# Reading mutations at the interface of a minibinder and a Nostoc protein

The target, from a Nostoc filamentous hemagglutinin N-terminal domain-containing protein: MNRSHLKAWVLTVSIVSALLCAQSSAAQVIPDATLPVGERSQVSGNLNVQIDGGARRGGNLFHSFSQFSIPMDGSAYFNNAVDVQNIFSRVTGGSISNIDGLIRANGTANLFLLNPNGILFSPNASLNIGGSFVATTATAIGFPNGEVFSSDAT

The starting minibinder, 91 residues long: DDDDSFVDVVLIGGPDARIVPVEADDPFVTVRIDPSGRVVVRDESPRRFLPLLVLDADTGEILGIMLINRDNPEAARRILRAFGLPESLLD

A model of the two together, with the target as the first chain:
Amino acid sequence: MNRSHLKAWVLTVSIVSALLCAQSSAAQVIPDATLPVGERSQVSGNLNVQIDGGARRGGNLFHSFSQFSIPMDGSAYFNNAVDVQNIFSRVTGGSISNIDGLIRANGTANLFLLNPNGILFSPNASLNIGGSFVATTATAIGFPNGEVFSSDAT
Amino acid sequence: DDDDSFVDVVLIGGPDARIVPVEADDPFVTVRIDPSGRVVVRDESPRRFLPLLVLDADTGEILGIMLINRDNPEAARRILRAFGLPESLLD
Repeated sequence: MNRSHLKAWVLTVSIVSALLCAQSSAAQVIPDATLPVGERSQVSGNLNVQIDGGARRGGNLFHSFSQFSIPMDGSAYFNNAVDVQNIFSRVTGGSISNIDGLIRANGTANLFLLNPNGILFSPNASLNIGGSFVATTATAIGFPNGEVFSSDAT
Repeated sequence: DDDDSFVDVVLIGGPDARIVPVEADDPFVTVRIDPSGRVVVRDESPRRFLPLLVLDADTGEILGIMLINRDNPEAARRILRAFGLPESLLD
């Protein structure tokens, strides 16, 4: 496969990413209201945000955001319990996720980031997580029991 | 065994996906994900993560990236099993 197609896309995205990063001095990690009351994602901080709450189902912790972007020198810290096995985060608000800073989580949790509108990891993006990371533009994640975690939150 | 419910996930919302290793031309793989098909990841340490692309089986479009963390081999094997991937990818 020729890589010239990827190079052309990279140039276009890089121009947009630079403009977005230059305009933000705060993380855009905004919880939505699509999870059950009392189980919603809770975000505190400005440039370096901490993410608490979420819906816990066994080893799975679910978060839902209308926006999820991290500027250069910023961070998003998932303050999950150490026995969480998987963190599933969806973006429901229709904006691209531009990651140009640090994502952290506790323990060995795997982190899934779901945004059908796109996820851009800019040059300063980094991960400090004990598990694996999955970023996807798929609209949903399905589970063997038939349950679905969808960015089309209803 | 289904007591590992934490590792049994599937992607929904697209056609069948296939997952392939990232072909690296240098010791630092950079992959970015956006609607334009660009996937970029900055690895702070060489070989901490095994990068895999998630592709649409029909169109070849990049749907995502998996970064399998080599620092915890047991957790890495669980996520590979959850996606039906060979654990030999960690070798």

The site offers exposed strand backbone and hydrophobic side chains. The binder's first strand pairs with target residues 139–142 and its sixth with 133–137, while its helix rests near target Asn110 and Phe112.

All structures here are computed, so every effect on binding is a prediction, not a measurement. Each mutant is compared with the parent, the best design so far. Mutated positions always belong to the binder.

## 1. Positions 68 and 69

Problem: Ile68 grazes target Ser132, and Asn69 hydrogen-bonds to target Gly131 and Ser132. What happens with proline in place of Ile68 and glutamine in place of Asn69?

Solution: The modelled interface deteriorates sharply, and no reliable binding mode emerges. Proline lacks an amide hydrogen and may distort the pairing strand, though the longer glutamine could also contribute.

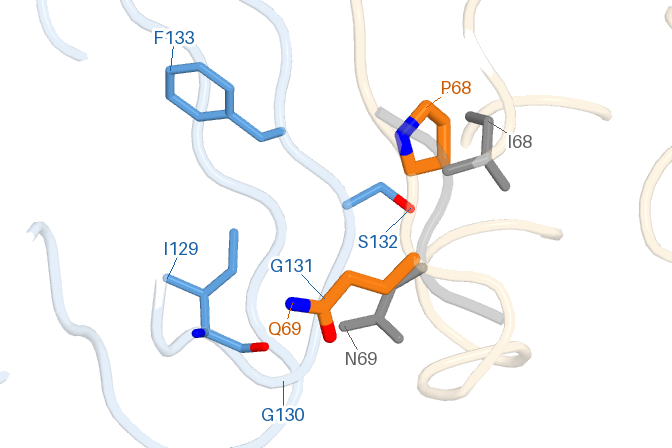
Pro68 and Gln69, overlaid on the parent's pose near target residues 129–133, with old side chains gray, new ones orange and target residues blue. Only one of the repeated predictions is pictured each time, with dashes for its possible hydrogen bonds; the discussion ignores those that don't recur across predictions.

## 2. Positions 11, 12 and 41

Problem: Leu11 brushes target Thr136 and Ala138, Ile12 pairs with target Thr139 and Ala140, and Val41 has no stable contact. What follows from phenylalanine in place of Leu11, arginine in place of Ile12 and isoleucine in place of Val41?

Solution: Predicted binding is essentially unchanged. Phe11 settles against target Thr136 and Ala138, while Ile41 stays unengaged. Arg12 retains backbone bonds, which probably depend little on the side chain.

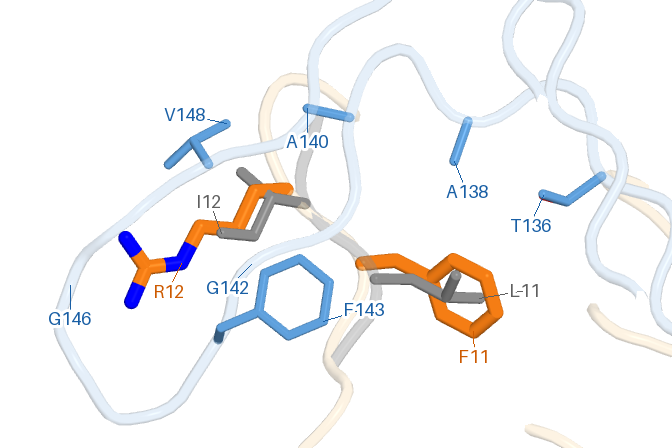
Phe11 and Arg12 beside target Thr136, Ala138, Ala140 and Gly142.

## 3. Positions 12, 67, 72 and 79

Problem: Ile12 and Leu67 pair with target strands, Asn72 skims target Thr108, and Ile79 lies against target Asn110 and Ser132. How does a mutant fare with valine in place of Ile12, histidine in place of Leu67, arginine in place of Asn72 and glutamine in place of Ile79?

Solution: The set is predicted to be tolerated, without gain. Both pairings persist, and His67, Arg72 and Gln79 engage target Leu127, Thr108 and Ser132, respectively. These contacts may offset binder Phe83 leaving target Phe112.

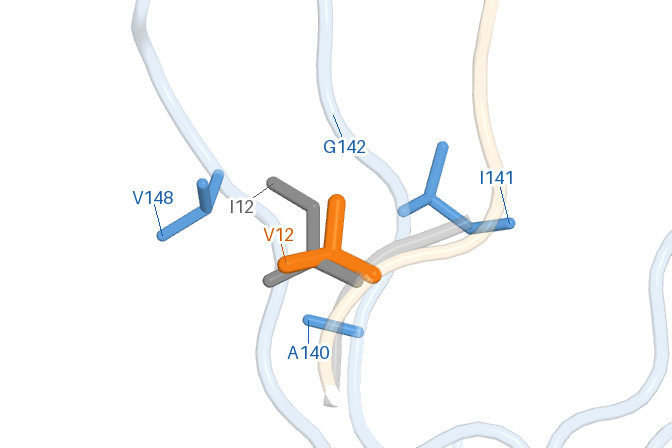
Val12 near target Ala140, Ile141 and Gly142.

## 4. Positions 66 and 78

Problem: Met66 rests on target Val134, while Arg78 has no lasting contact. What about valine in place of Met66 and tyrosine in place of Arg78?

Solution: The modelled interface neither improves nor deteriorates. Val66 still covers target Val134, and Tyr78 reaches target Asn86. The binder shifts, apparently trading old contacts for comparable ones.

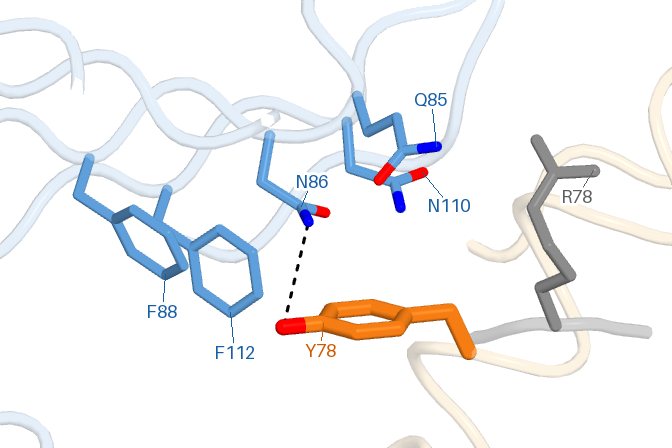
Tyr78 near target Asn86, Phe88 and Asn110.

## 5. Positions 11 and 63

Problem: Leu11 lightly touches target Thr136, Ala138, Ala140 and Ile141, and Leu63 bonds through its backbone to target Thr136 and Thr137. What comes of alanine in place of Leu11 and valine in place of Leu63?

Solution: The pair is predicted to improve binding, and this mutant becomes the parent. Val63 keeps its bonds while the first strand slides: Ala11 pairs with target Gly142, and binder Gly13 with target Ala140. The new alignment may fit better, but neither mutation can be credited alone.

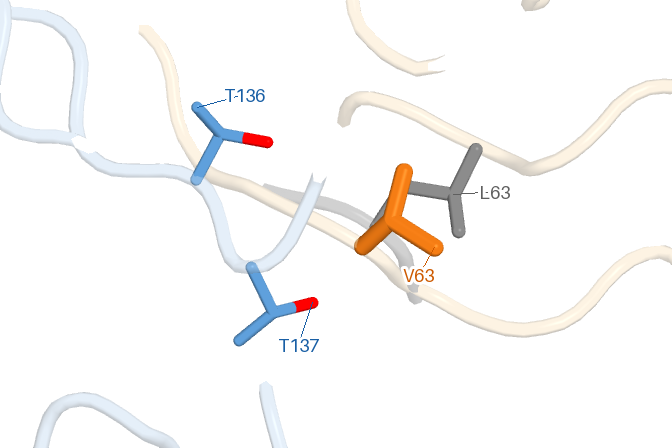
Val63 beside target Thr136 and Thr137.

## 6. Positions 12, 32, 42 and 62

Problem: Ile12 now contacts target Thr136, Arg32 is free, Arg42 grazes target Pro123 and Ala125, and Ile62 meets target Leu11. What is the effect of valine in place of Ile12, isoleucine in place of Arg32, lysine in place of Arg42 and phenylalanine in place of Ile62?

Solution: These mutations are expected to hurt. Ile32 finds target Leu120, but the other three make no stable contact. Binder Ala11 also unpairs from target Gly142, suggesting a loosened first strand.

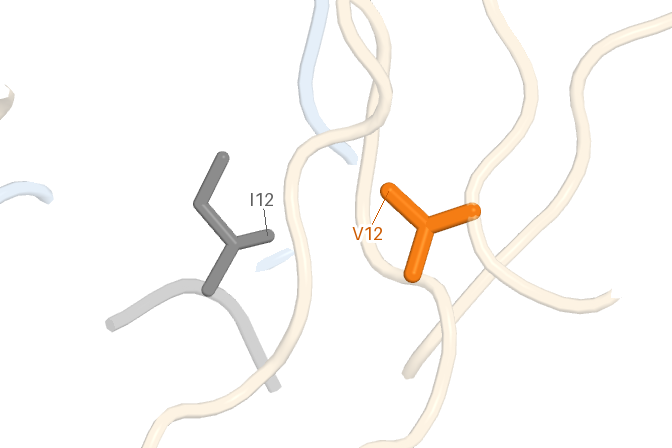
Val12, with the parent overlaid on the mutant's pose and no target residue close enough to draw.

## 7. Positions 35 and 39

Problem: Pro35 has no regular partner, and Val39 just reaches target Phe121. Do alanine in place of Pro35 and isoleucine in place of Val39 matter?

Solution: The predicted effect is neutral. Ala35 remains free, and Ile39 leans on target Phe121 in a shifted pose, a contact that seems to add little.

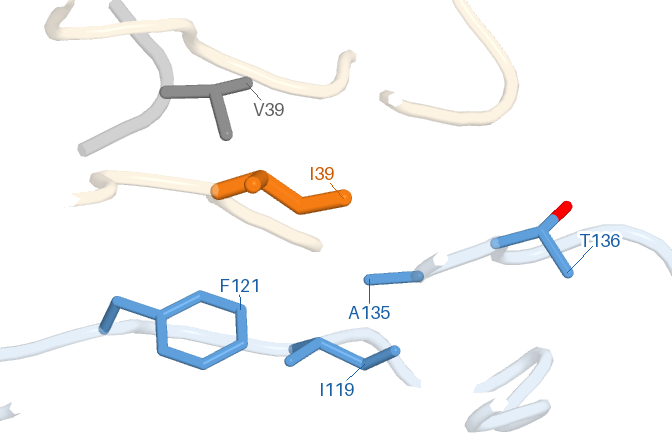
Ile39 near target Ile119 and Phe121, with the parent overlaid on the mutant's pose.

## 8. Positions 38 and 42

Problem: Arg38 holds no target residue, and Arg42 skims target Pro123 and Ala125. What results from lysine in place of Arg38 and aspartate in place of Arg42?

Solution: Both are predicted to be tolerated. Lys38 brushes target Trp9, and Asp42 has no stable partner. The charge reversal probably costs little because the arginine was hardly engaged.

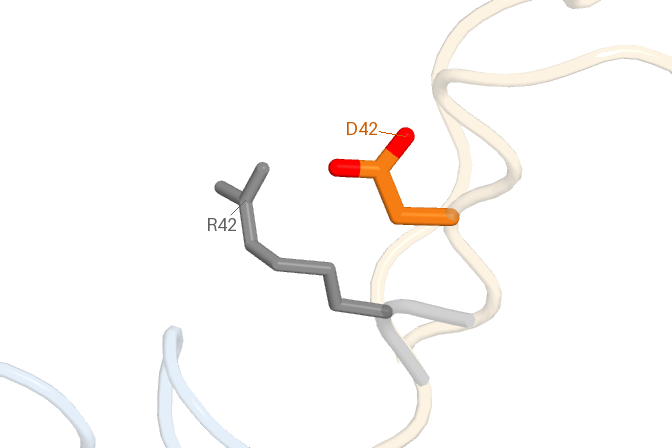
Asp42, with the parent overlaid on the mutant's pose and no target residue close enough to draw.

## 9. Positions 12, 62 and 67

Problem: Ile12 contacts target Thr136, Ile62 meets target Leu11, and Leu67 pairs with and covers target Phe133. What happens with valine in place of Ile12, lysine in place of Ile62 and phenylalanine in place of Leu67?

Solution: A large predicted loss follows. Val12 and Phe67 actually gain hydrophobic neighbours, so their contacts do not explain it. Lys62 lets go of the target, and binder Gly13 unpairs from target Ala140. Mutant 6 also combined Val12 with replacement of Ile62, making that combination suspect.

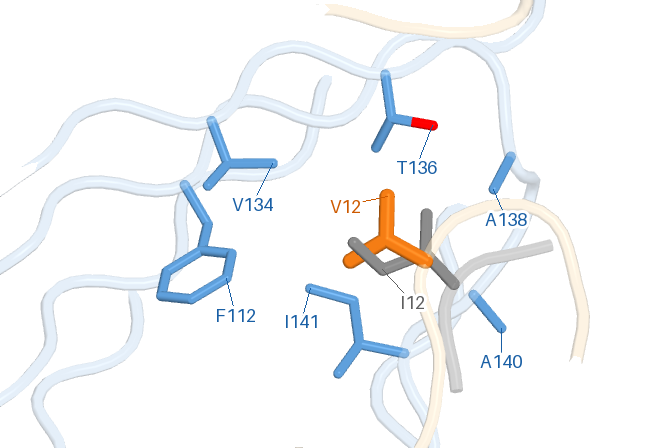
Val12 near target Phe112, Val134 and Thr136.

## 10. Positions 35, 39 and 63

Problem: Pro35 is free, Val39 grazes target Phe121, and Val63 bonds to target Thr136 and Thr137. What about tryptophan in place of Pro35, isoleucine in place of Val39 and serine in place of Val63?

Solution: Predicted binding stays level. Trp35 skims target Leu120, and Ile39 again meets target Phe121. Ser63 preserves the bonds, presumably because they use its backbone.

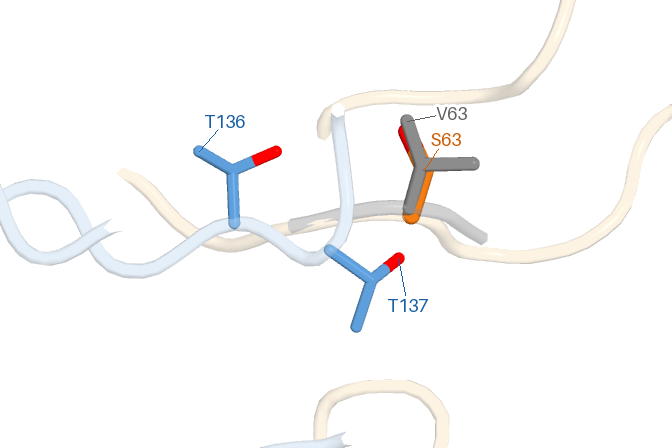
Ser63 beside target Thr136 and Thr137.

## 11. Positions 9, 11 and 79

Problem: Val9 nestles among target Phe88, Phe112, Ile141 and Phe143. Ala11 pairs with target Gly142, and Ile79 contacts target Asn110 and Ser132. How do alanine in place of Val9, leucine in place of Ala11 and phenylalanine in place of Ile79 fare?

Solution: The modelled interface holds about even. Ala9 and Leu11 largely disengage, but Phe79 extends onto target Phe112 and Val134, possibly compensating.

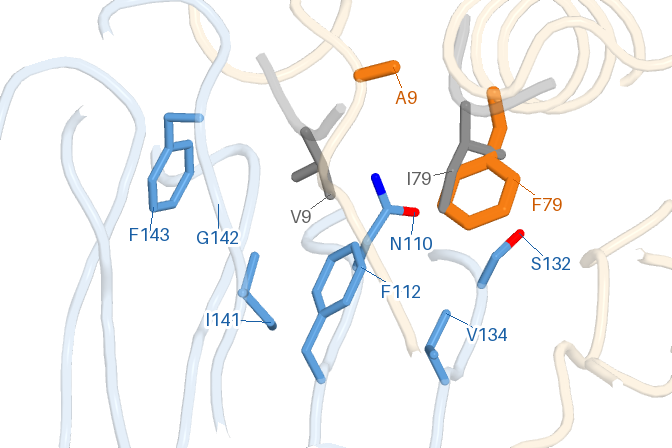
Ala9 and Phe79 with target Phe112, Val134, Ile141 and Phe143.

## 12. Positions 10, 36, 40 and 66

Problem: Val10 pairs with target Gly142, Ser36 is free, Val40 brushes target Phe121, and Met66 covers target Val134. What follows from glutamate in place of both Val10 and Val40, asparagine in place of Ser36 and tyrosine in place of Met66?

Solution: The combination is predicted to be severely damaging. Of the four, only Tyr66 holds the target, and binder Ala11 loses its pairing. Charged glutamates plausibly suit these nonpolar surroundings poorly, and they replace good strand formers.

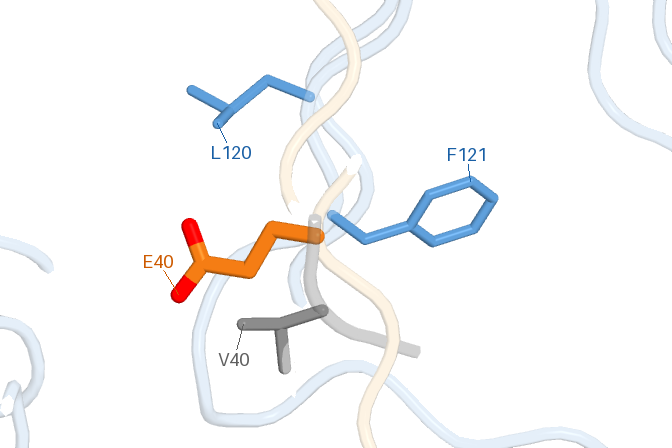
Glu40 with target Leu120 and Phe121, the parent overlaid on the mutant's pose.

## 13. Positions 7, 63 and 67

Problem: Val7 grazes target Asn86, Val63 pairs with target Thr137, and Leu67 covers target Phe133. What comes of glutamine in place of Val7, isoleucine in place of Val63 and aspartate in place of Leu67?

Solution: The mutations are predicted to impair binding. Gln7 disengages, while Ile63 and Asp67 keep their backbone bonds. Asp67 no longer covers target Phe133, and a charge beside that ring is a plausible cause.

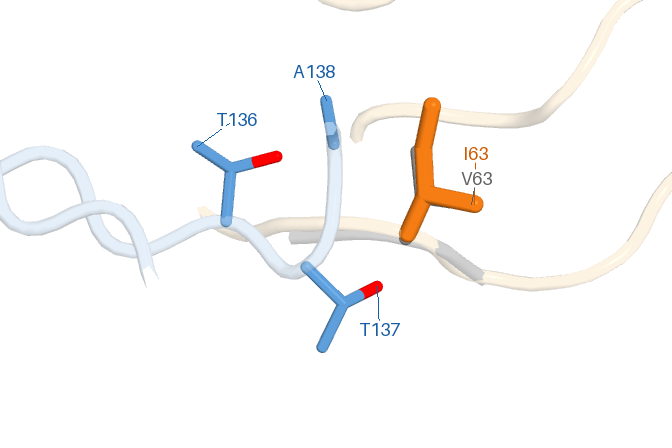
Ile63 near target Thr136, Thr137 and Ala138.

## 14. Positions 23, 67 and 83

Problem: Glu23 has no stable contact, while Leu67 and Phe83 rest on target Phe133 and Phe112, respectively. What happens with tyrosine in place of Glu23 and serine in place of both Leu67 and Phe83?

Solution: The predicted loss is large, leaving no trustworthy pose. Removing two bulky hydrophobic side chains probably strips the interface and may weaken the binder's own core.

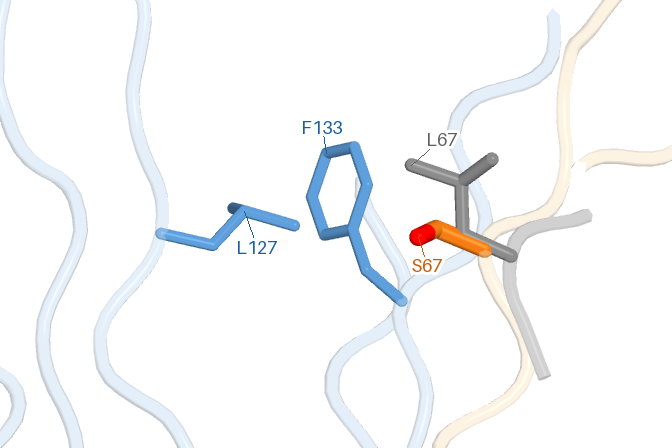
Ser67 with target Leu127 and Phe133.

## 15. Positions 11, 14, 41 and 64

Problem: Ala11 pairs with target Gly142, Gly14 is free, Val41 skims target Phe121, and Gly64 brushes target Ala135 and Thr136. What results from phenylalanine in place of Ala11, leucine in place of Gly14, isoleucine in place of Val41 and serine in place of Gly64?

Solution: The modelled interface improves, and all four mutations pass into the new parent. The pose shifts, and Phe11 sits among target Phe112, Leu114, Thr136, Ala138 and Ile141. Leu14 meets target Ala138, Ser64 hydrogen-bonds to target Thr136, and Ile41 is unengaged. Phe11 and Ile41 brought no gain in mutant 2, so the benefit probably depends on their companions or the pose.

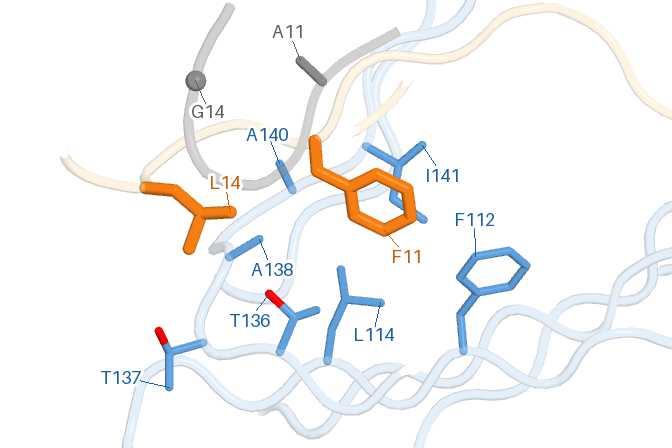
Phe11 and Leu14 with target Phe112, Leu114, Ala138 and Ile141.

## 16. Positions 41 and 58

Problem: Neither Ile41 nor Asp58 consistently touches the target. What about leucine in place of Ile41 and arginine in place of Asp58?

Solution: This pair is expected to hurt. Leu41 reaches target Ala125, and Arg58 stays free. The binder moves, and its Phe11 leaves target Leu114, so the harm may be indirect.

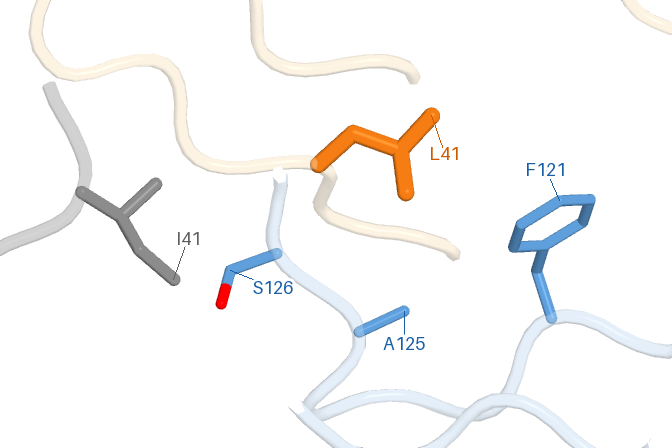
Leu41 near target Phe121, Ala125 and Ser126, with the parent overlaid on the mutant's pose.

## 17. Positions 12, 49 and 61

Problem: Ile12 pairs with target Thr139 and Ala140, Phe49 grazes target Gly131, and Glu61 is free. What is the effect of arginine in place of both Ile12 and Phe49, and alanine in place of Glu61?

Solution: The set is predicted to be advantageous and is kept. Arg12 preserves the pairing, Ala61 stays free, and Arg49 hydrogen-bonds to the backbone of target Ile129 and Gly131. As the pose shifts, binder Glu44 pairs with target Leu127, and binder Phe6 meets target Phe88 and Phe112. Arginine suits exposed loop carbonyls, making Arg49 a plausible, though unisolated, contributor.

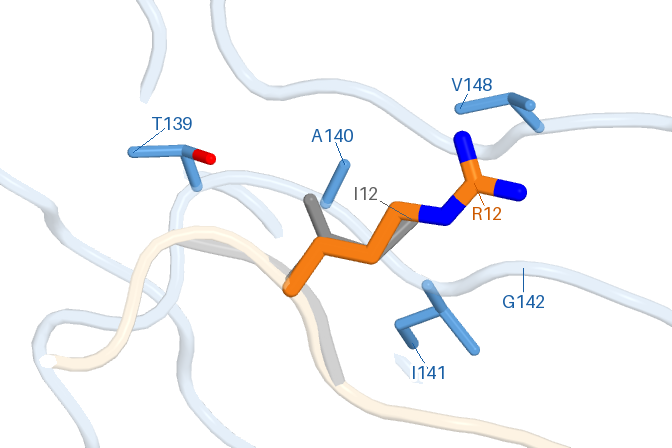
Arg12 beside target Thr139, Ala140 and Ile141.

## What this target wants

Mutant 17 is the best design overall, with a confidently modelled interface and a large predicted gain over the start: DDDDSFVDVVFRGLPDARIVPVEADDPFVTVRIDPSGRVVIRDESPRRRLPLLVLDADTGAIVSIMLINRDNPEAARRILRAFGLPESLLD

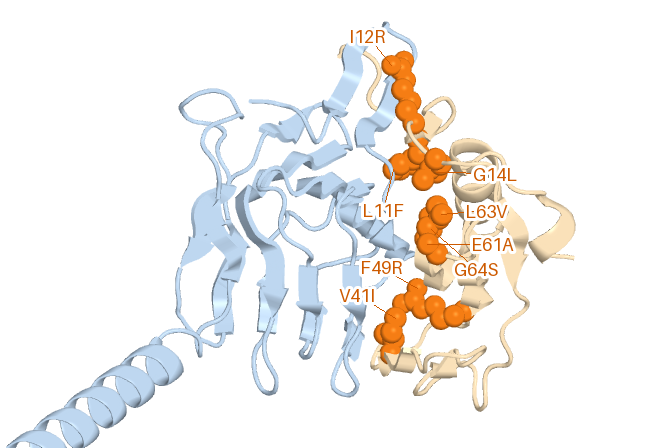
The final complex, with the target pale blue, the binder pale orange and side chains that differ from the start as orange spheres.

The predictions favor backbone pairing along three stretches: binder 10–12 with target 139–142, binder 63–67 with target 133–137, and binder 42–44 with target 125–127. Positions 12 and 63 can keep their bonds with quite different side chains.

They also favor hydrophobic cover. Binder Phe6, Phe11, Ile79 and Phe83 gather around target Phe112, Ile41 and Ile65 meet target Phe121, and Leu67 rests on target Leu127. Polar side chains fit where they find partners, as with binder Ser64 at target Thr136 and binder Arg49 at the target's 129–131 loop.

The features to avoid are inferred from combined mutations: proline at binder position 68, glutamates at 10 and 40, small polar residues at 67 and 83, and replacing Ile62 alongside Val12. Extra contacts alone do not ensure a predicted gain.